The target is a bacterial protein of the DinB family, possibly a single domain of it, and the binder is a nanobody (VHH).

Target sequence: MPESTFVNGDAMKLSTENTVAQHFETTLLRLLEETFENVQGAFLDKGTSLLQTLASLSSEQASVPVSESGASIAGHVEHTRFYLAVLLDAAHGKLTGTIDWEQSWQVKTVTPEKWTALQAALRETYQQVLTLVKTEGNWEDEEHVGDTMAILAHTAYHLGAIRMALAVVR

Starting nanobody sequence: QVQLVETGGGLVQPGGSLKLSCAASGSSLSSYYSGWYRQAPGKQRELVATMSRGGSTTSEDSVKGRFTISRDNAKNTVYLQMNSLKPEDTAVYYCNAFSIRNPDLSYWGQGTQVTVSS

Backbone model:
């Protein structure tokens, strides 16, 4: 009798579970890349990713108060970076107390040097999120799924706010 | 809106034990980081122990090995088991729950007094 690597419905269940997790991770990575870095047409117009948007702005434009709270684009960027950093710390077991979310809004204005540094810090933190997803993702764990989806949604929310603010600063 | 209510405080002799409870209503504690803090008279509030949403715990060095945080999800309650109590553990103990995904979701209880004295 021939040996079978597929003996019943259990193999299909296992294949489906593996496929779902693989599709989730692949899709999450594509959406993160589109949101932060390179538009691929999933939900953004050409040239409108976060890092592409920021690269077109001077430190003076990034320092203009633009939101209802008086926050600047630079403030939104630091808040976004801070959110990622908090969720990275939680994922690595480094979060040991309450979070001072008011601290995430402390950036108001930036010099050209600080603006360059803030964009580099955002890119670095985003790369750490990609590494987390690629090497430490556990897609059976609600915390990992929920936290990485929250990163995506929160970043997209602030990208939208920043893009609306372009009408004020350009 | 989450409400947190601490119970279980009281007067205890040195070397004794107490178990504090923090009952939550309005939302499940499994969605939050939970923690116990304490504040002695004239001192700043300090972290005692925390629990992640998935149940991982940490304790401050001054209480490590003596205090244990735990959670019962069915009762929506977080506990602090305090053993080998010392006079320096005398403080008001506060329960906290906070969300790392939503900055507006951080809650504190009213506190419960623990007094360790002969």
């Amino acid at each position: 009798m021939p040996e079978s690597t597929f003996v019943n419905g259990d193999a299909m269940k296992l294949s489906t579970e593996n496929t779902v997790a693989q599709h989730f991770e692949t899709t999450l990575l594509r959406l993160l890349e589109e949101t932060f870095e390179n538009v691929q047409g999933a939900f953004l117009d050409k040239g409108t990713s976060l890092l592409q948007t920021l690269a077109s702005l001077s430190s003076e434009q990034a320092s203009v108060p633009v939101s209802e709270s008086g926050a600047s684009i630079a403030g939104h960027v630091e808040h976004t970076r801070f959110y990622l950093a908090v969720l990275l710390d939680a994922a690595h077991g480094k979060l040991t107390g309450t979070i001072d979310w008011e601290q995430s809004w402390q950036v108001k204005t930036v010099t050209p040097e600080k603006w360059t540094a803030l964009q580099a810090a955002l890119r670095e933190t985003y790369q750490q999120v990609l590494t987390l997803v690629k090497t430490e993702g556990n897609w059976e764990d609600e915390e990992h799924v929920g936290d990485t989806m929250a990163i995506l949604a929160h970043t997209a929310y602030h990208l939208g706010a920043i893009r609306m603010a372009l009408a004020v600063v350009r | 809106q989450v409400q947190l209510v601490e119970t279980g405080g009281g007067l205890v002799q040195p070397g004794g034990s107490l178990k504090l409870s923090c009952a939550a209503s309005g939302s499940s504690l499994s969605s939050y980081y939970s923690g116990w803090y304490r504040q002695a008279p004239g001192k700043q509030r300090e972290l005692v122990a925390t629990m992640s949403r998935g149940g991982s715990t940490t304790s401050e060095d001054s209480v490590k090995g003596r205090f244990t945080i735990s959670r019962d999800n069915a009762k929506n309650t977080v506990y602090l088991q305090m053993n080998s109590l010392k006079p320096e553990d005398t403080a008001v103990y506060y329960c906290n729950a906070f969300s790392i995904r939503n900055p507006d979701l951080s809650y504190w209880g009213q506190g419960t007094q623990v007094t360790v004295s002969s």

Residues are numbered sequentially along each chain, not by an antibody convention. The site on the target combines a loop running from L95 to I99, nearby helical residues such as Y83, L87 and W101, and an acidic patch that includes E142, E143 and D147. It thus offers nonpolar surface, exposed backbone and negative charge.

In the starting nanobody, Y33 of CDR1 and Y37 of the framework meet the target's loop, while R53 and G54 of CDR2 face the acidic patch. CDR3 spans the site with F98, I100, R101 and P103. Every structure and every effect on binding described here comes from computation, not from experiment.

The first design makes the substitution I100->M in CDR3, where the isoleucine rests against the target's L87, L95 and I99. In silico, the variant's affinity falls far below that of the starting nanobody. No reliable bound arrangement emerges, so the methionine's contacts are unknown. A plausible inference is that this nonpolar cluster suits a compact, β-branched side chain better than a long, flexible one. The starting nanobody remains the best design so far.

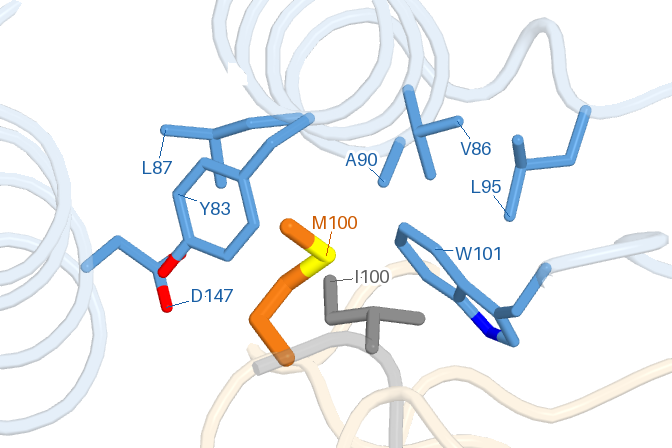
The I100->M substitution, with the old side chain in gray, the new one in orange and target residues, including L87, A90 and L95, in blue. Here and below, any dashes link polar atoms that lie close in one sampled model; the text follows the consensus of the predictions, so the two can differ.

The second design carries F98->L, also in CDR3. The phenylalanine lies along the target's loop, touching L95, G97, T98 and I99. Of the two, the starting nanobody and this variant, the better predicted binder is the starting nanobody. The variant cannot be placed on the target with confidence. Leucine is still hydrophobic, but it probably covers the loop less well than a broad, flat ring does.

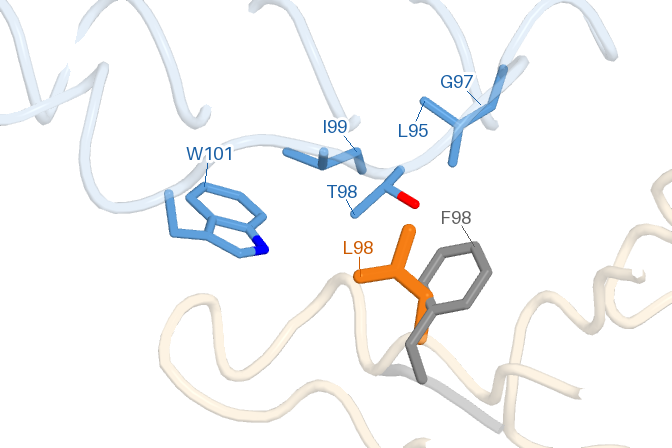
F98->L beside target residues L95, G97, T98, I99 and W101.

The third design combines R53->D + R101->K. The binder's R53 forms salt bridges with the target's E143 and D147. Its R101 pairs with target E142 and D147, lies against G146, D147 and A150, and hydrogen bonds through its backbone to Y83. Predicted binding with the pair worsens greatly, and the complex is too uncertain to interpret. Aspartate would bring negative charge to an acidic surface, while lysine keeps its charge but lacks arginine's flat, multiply hydrogen-bonding guanidinium group. Either or both could be responsible.

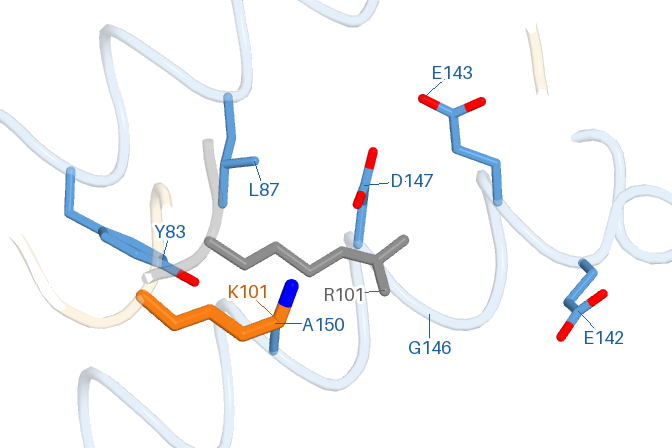
R101->K among target residues including Y83, E142, E143 and D147.

The fourth design introduces S106->N at a CDR3 position where serine has no consistent contact with the target. This nanobody is predicted to bind far more strongly than the starting one. The asparagine only grazes the target's T98, although elsewhere the binder's T50 now settles against target T96. Such modest contacts do not explain so large a gain, which may reflect a shift in how the nanobody sits on the loop. S106->N is carried forward in the best design so far.

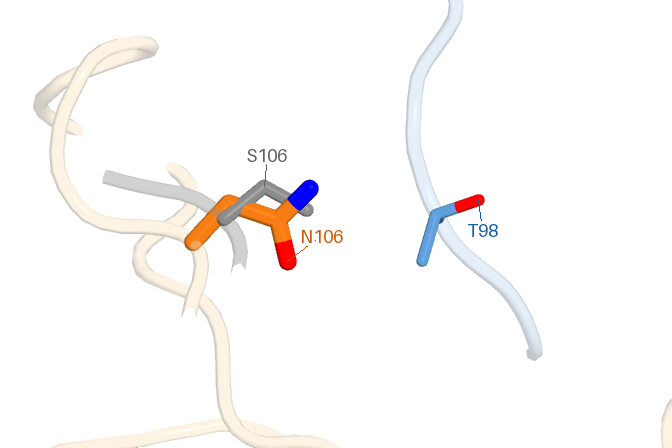
S106->N and the target's T98.

On that background, the fifth design makes R53->A, replacing the CDR2 arginine that leans on target E143 and pairs with both E143 and D147. Computed affinity declines relative to the best design so far. Alanine makes only glancing contact with E143, the salt bridges are gone, and the binder's T50 leaves target T96. The acidic patch appears to reward a long, positively charged side chain here, and R53 stays.

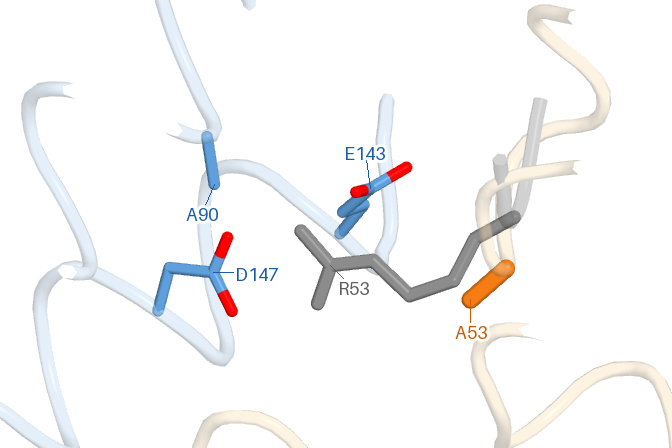
R53->A with target residues A90, E143 and D147.

The sixth design makes R101->S. In the best design so far, this arginine has the contacts already described, from target Y83 across to A150, and also hydrogen bonds to the backbone of target E143. Between that design and the serine variant, the prediction favors the former by a wide margin. No dependable complex is obtained for the variant. Serine is short and neutral, so it presumably can neither pair with the target's carboxylates nor cover the helix surface around G146 and A150.

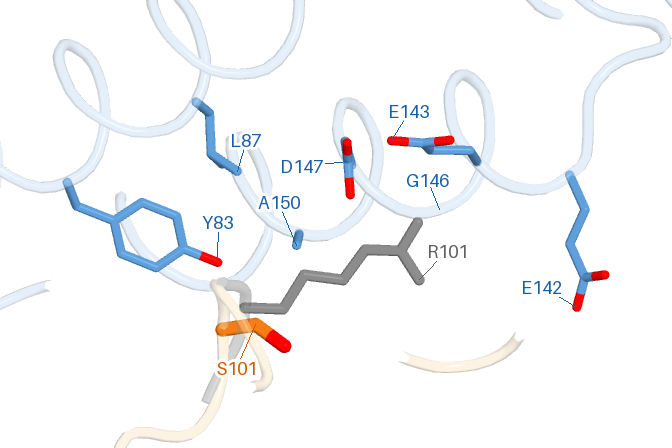
R101->S with target residues including Y83, E142, G146, D147 and A150.

The seventh design carries F98->I, exchanging the ring that now contacts the target's G97, T98 and I99. Modelled binding worsens sharply. Of those partners the isoleucine keeps only I99. The binder's Y33 gains contact with target A90, while its T50 loses target T96. As with leucine, an aliphatic side chain seems unable to stand in for the ring along the loop.

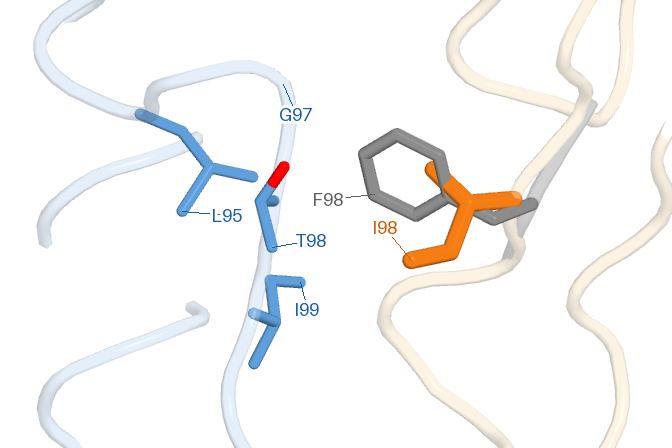
F98->I against the target's loop residues L95, G97, T98 and I99.

The eighth design makes I100->L, at a residue now surrounded by target V86, L87, L95 and I99. This nanobody is expected to bind far more weakly than the best design so far, and its position on the target is unresolved. Leucine has the same atoms as isoleucine but branches one carbon farther from the backbone. Together with the methionine result, this suggests that shape matters at position 100 as well as hydrophobicity.

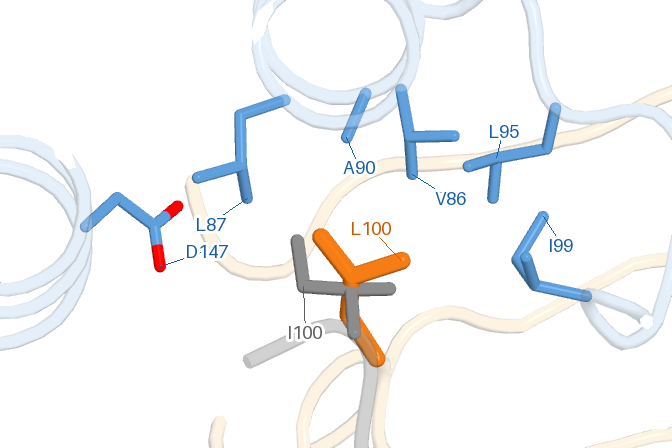
I100->L amid target residues including V86, L87, L95 and I99.

The ninth design introduces F98->R, again replacing the phenylalanine that lies over target G97, T98 and I99. In silico, affinity drops steeply relative to the best design so far. There is no trustworthy structure from which to read new contacts. Arginine is large and has a planar end, but burying its charge against this uncharged stretch of the target is likely to be costly.

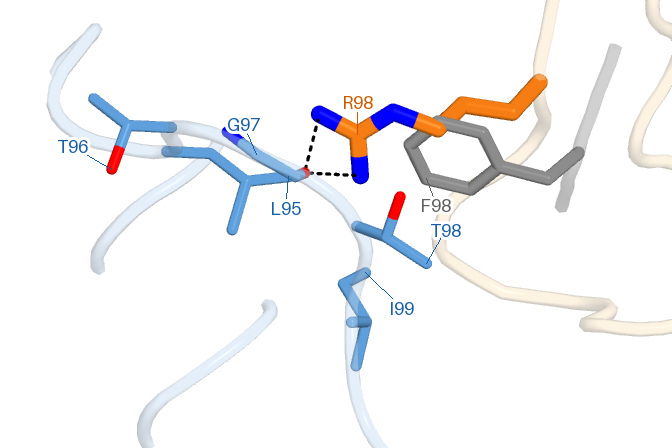
F98->R alongside the target's loop from L95 to I99.

The tenth design makes F98->T, placing a small polar residue where the ring meets that same stretch of loop. Of the two nanobodies, the best design so far is much the better predicted binder. The threonine scarcely reaches target I99. The binder's Y33 gains a hydrogen bond to the backbone of target L95, but its T50 parts from target T96. Every replacement so far is consistent with a need for a broad, uncharged surface at binder position 98.

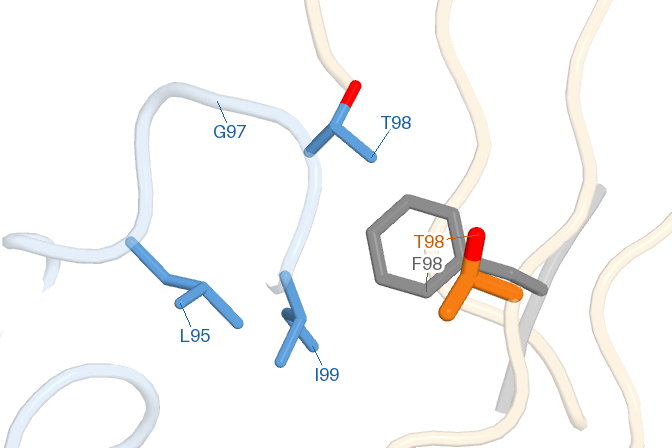
F98->T in the binder, shown with the target's L95, G97, T98 and I99.

The eleventh design carries P103->E in CDR3, where proline sits against the target's W101. Predicted binding improves. Glutamate rests on the same tryptophan and gains no salt bridge or hydrogen bond to the target, so the contacts leave the improvement unexplained. One possibility is that removing proline's constraint on the backbone lets CDR3 adjust. P103->E joins S106->N in the best design so far.

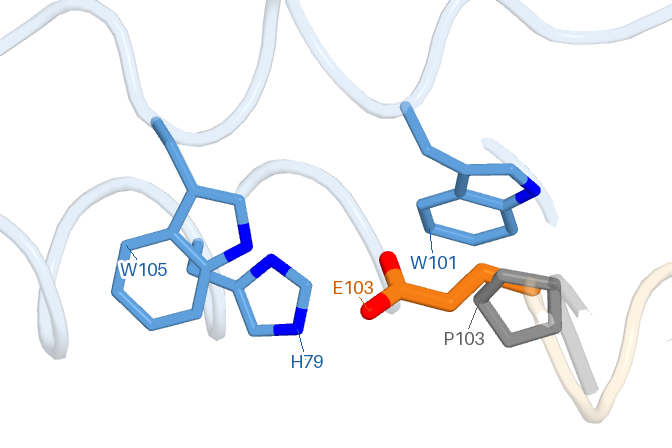
P103->E near target residues H79, W101 and W105.

The twelfth design combines I100->L + E103->Q. Beforehand, the isoleucine touches target L87, L95 and I99, and the glutamate touches target W101. This nanobody is computed to bind far more weakly than the best design so far, with no well-defined placement on the target. Because I100->L alone is very damaging in the eighth design, it could account for the loss here. The effect of glutamine cannot be separated from it.

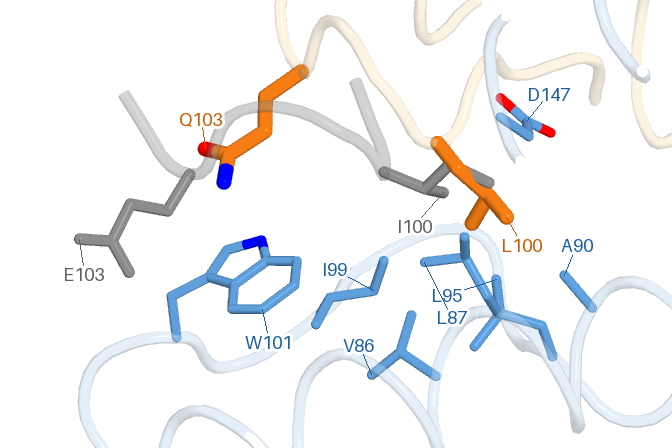
I100->L + E103->Q with target residues including L87, L95, I99 and W101.

The thirteenth design combines S34->T + E103->A. The binder's S34, in CDR1, has no persistent contact with the target, whereas its E103 lies on target W101. Modelled affinity declines greatly relative to the best design so far. Threonine likewise makes no lasting contact and alanine still touches W101, so the contacts offer no explanation. The added methyl group might disturb the nanobody's own packing, or alanine might alter the behavior of CDR3. Neither substitution is tested alone, and neither is kept.

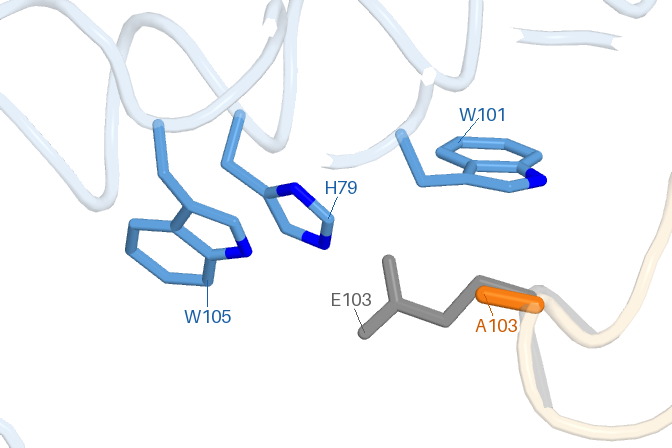
E103->A near the target's H79, W101 and W105.

The fourteenth design changes CDR2 with T50->E + G54->K. The threonine contacts target T96, and the glycine's backbone hydrogen bonds to target E143. Between the best design so far and this variant, the better predicted binder is the variant. E50 keeps the contact with T96 and adds a hydrogen bond to the backbone of target G97. K54 lies against E143 and forms salt bridges with target D141 and E143, while the binder's I100 loses touch with target L95. Both new side chains plausibly help, one by reaching exposed loop backbone and the other by bringing more positive charge to the acidic patch, but the credit cannot be divided. Both are carried forward.

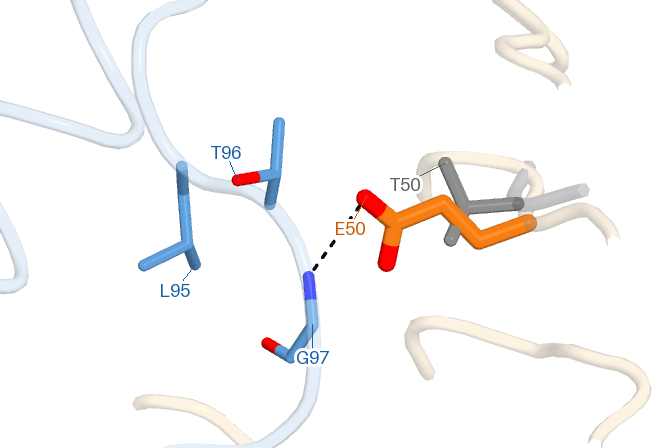
T50->E beside target residues L95, T96 and G97.

The fifteenth design makes E50->S + F98->A. The glutamate engages target T96 and G97, and the phenylalanine covers target L95, G97, T98 and I99. Computed binding with these substitutions worsens severely. Serine only brushes T96, and alanine has no stable contact with the target. The binder's Y37 trades its packing against target T98 for a new hydrogen bond to that residue, and its I100 regains target L95. Shortening both side chains probably loosens the hold on the loop. The earlier results point to the loss of the ring as a cause, though the serine may contribute too.

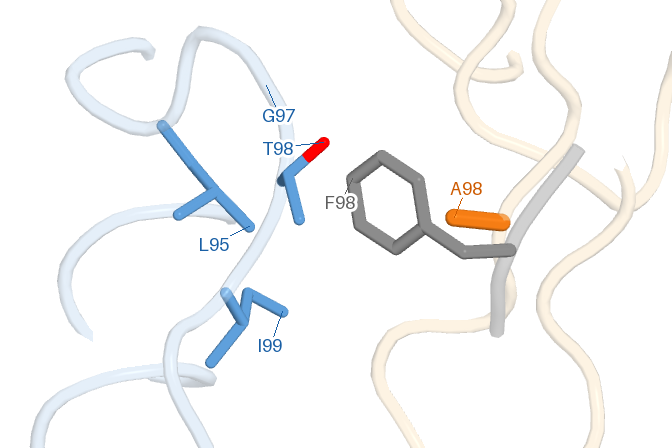
F98->A facing target residues L95, G97, T98 and I99.

The best design overall is the fourteenth, which carries T50->E + G54->K + P103->E + S106->N. It is predicted to bind far better than the starting nanobody, and its interface is modelled with confidence.

Final nanobody sequence: QVQLVETGGGLVQPGGSLKLSCAASGSSLSSYYSGWYRQAPGKQRELVAEMSRKGSTTSEDSVKGRFTISRDNAKNTVYLQMNSLKPEDTAVYYCNAFSIRNEDLNYWGQGTQVTVSS

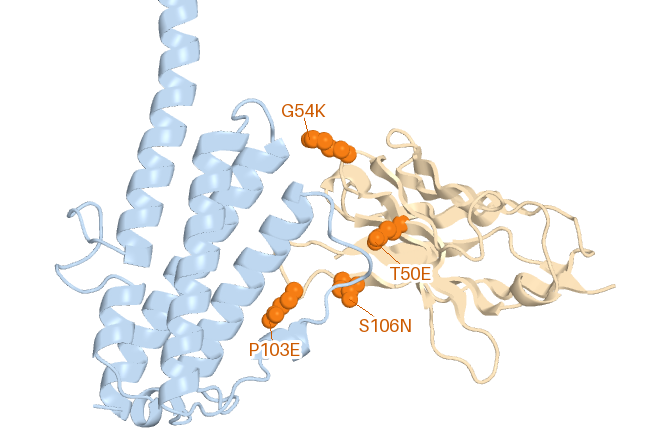
The whole final complex, with the target in pale blue, the nanobody in pale orange and the side chains that differ from the start as orange spheres.

Against this target, the predictions favor a closely fitted hydrophobic center in CDR3. Binder position 98 does best with phenylalanine spread along the target's L95 to I99 loop, and position 100 with isoleucine against target L87 and I99. The binder's Y33 and Y37 also hold the loop, though neither is varied here. Toward the acidic patch, the predictions favor long, positively charged side chains, namely arginine at binder positions 53 and 101. They also favor lysine at 54, which reaches target D141 and E143, together with glutamate at 50, which bonds to the loop's backbone. Asparagine at binder position 106 and glutamate at 103 are preferred for reasons the contacts do not reveal, so positions with little direct contact are worth exploring.

The predictions argue against smaller or charged replacements for the binder's F98, against even the seemingly conservative leucine or methionine at I100, and against removing positive charge from the positions that face the target's acidic patch.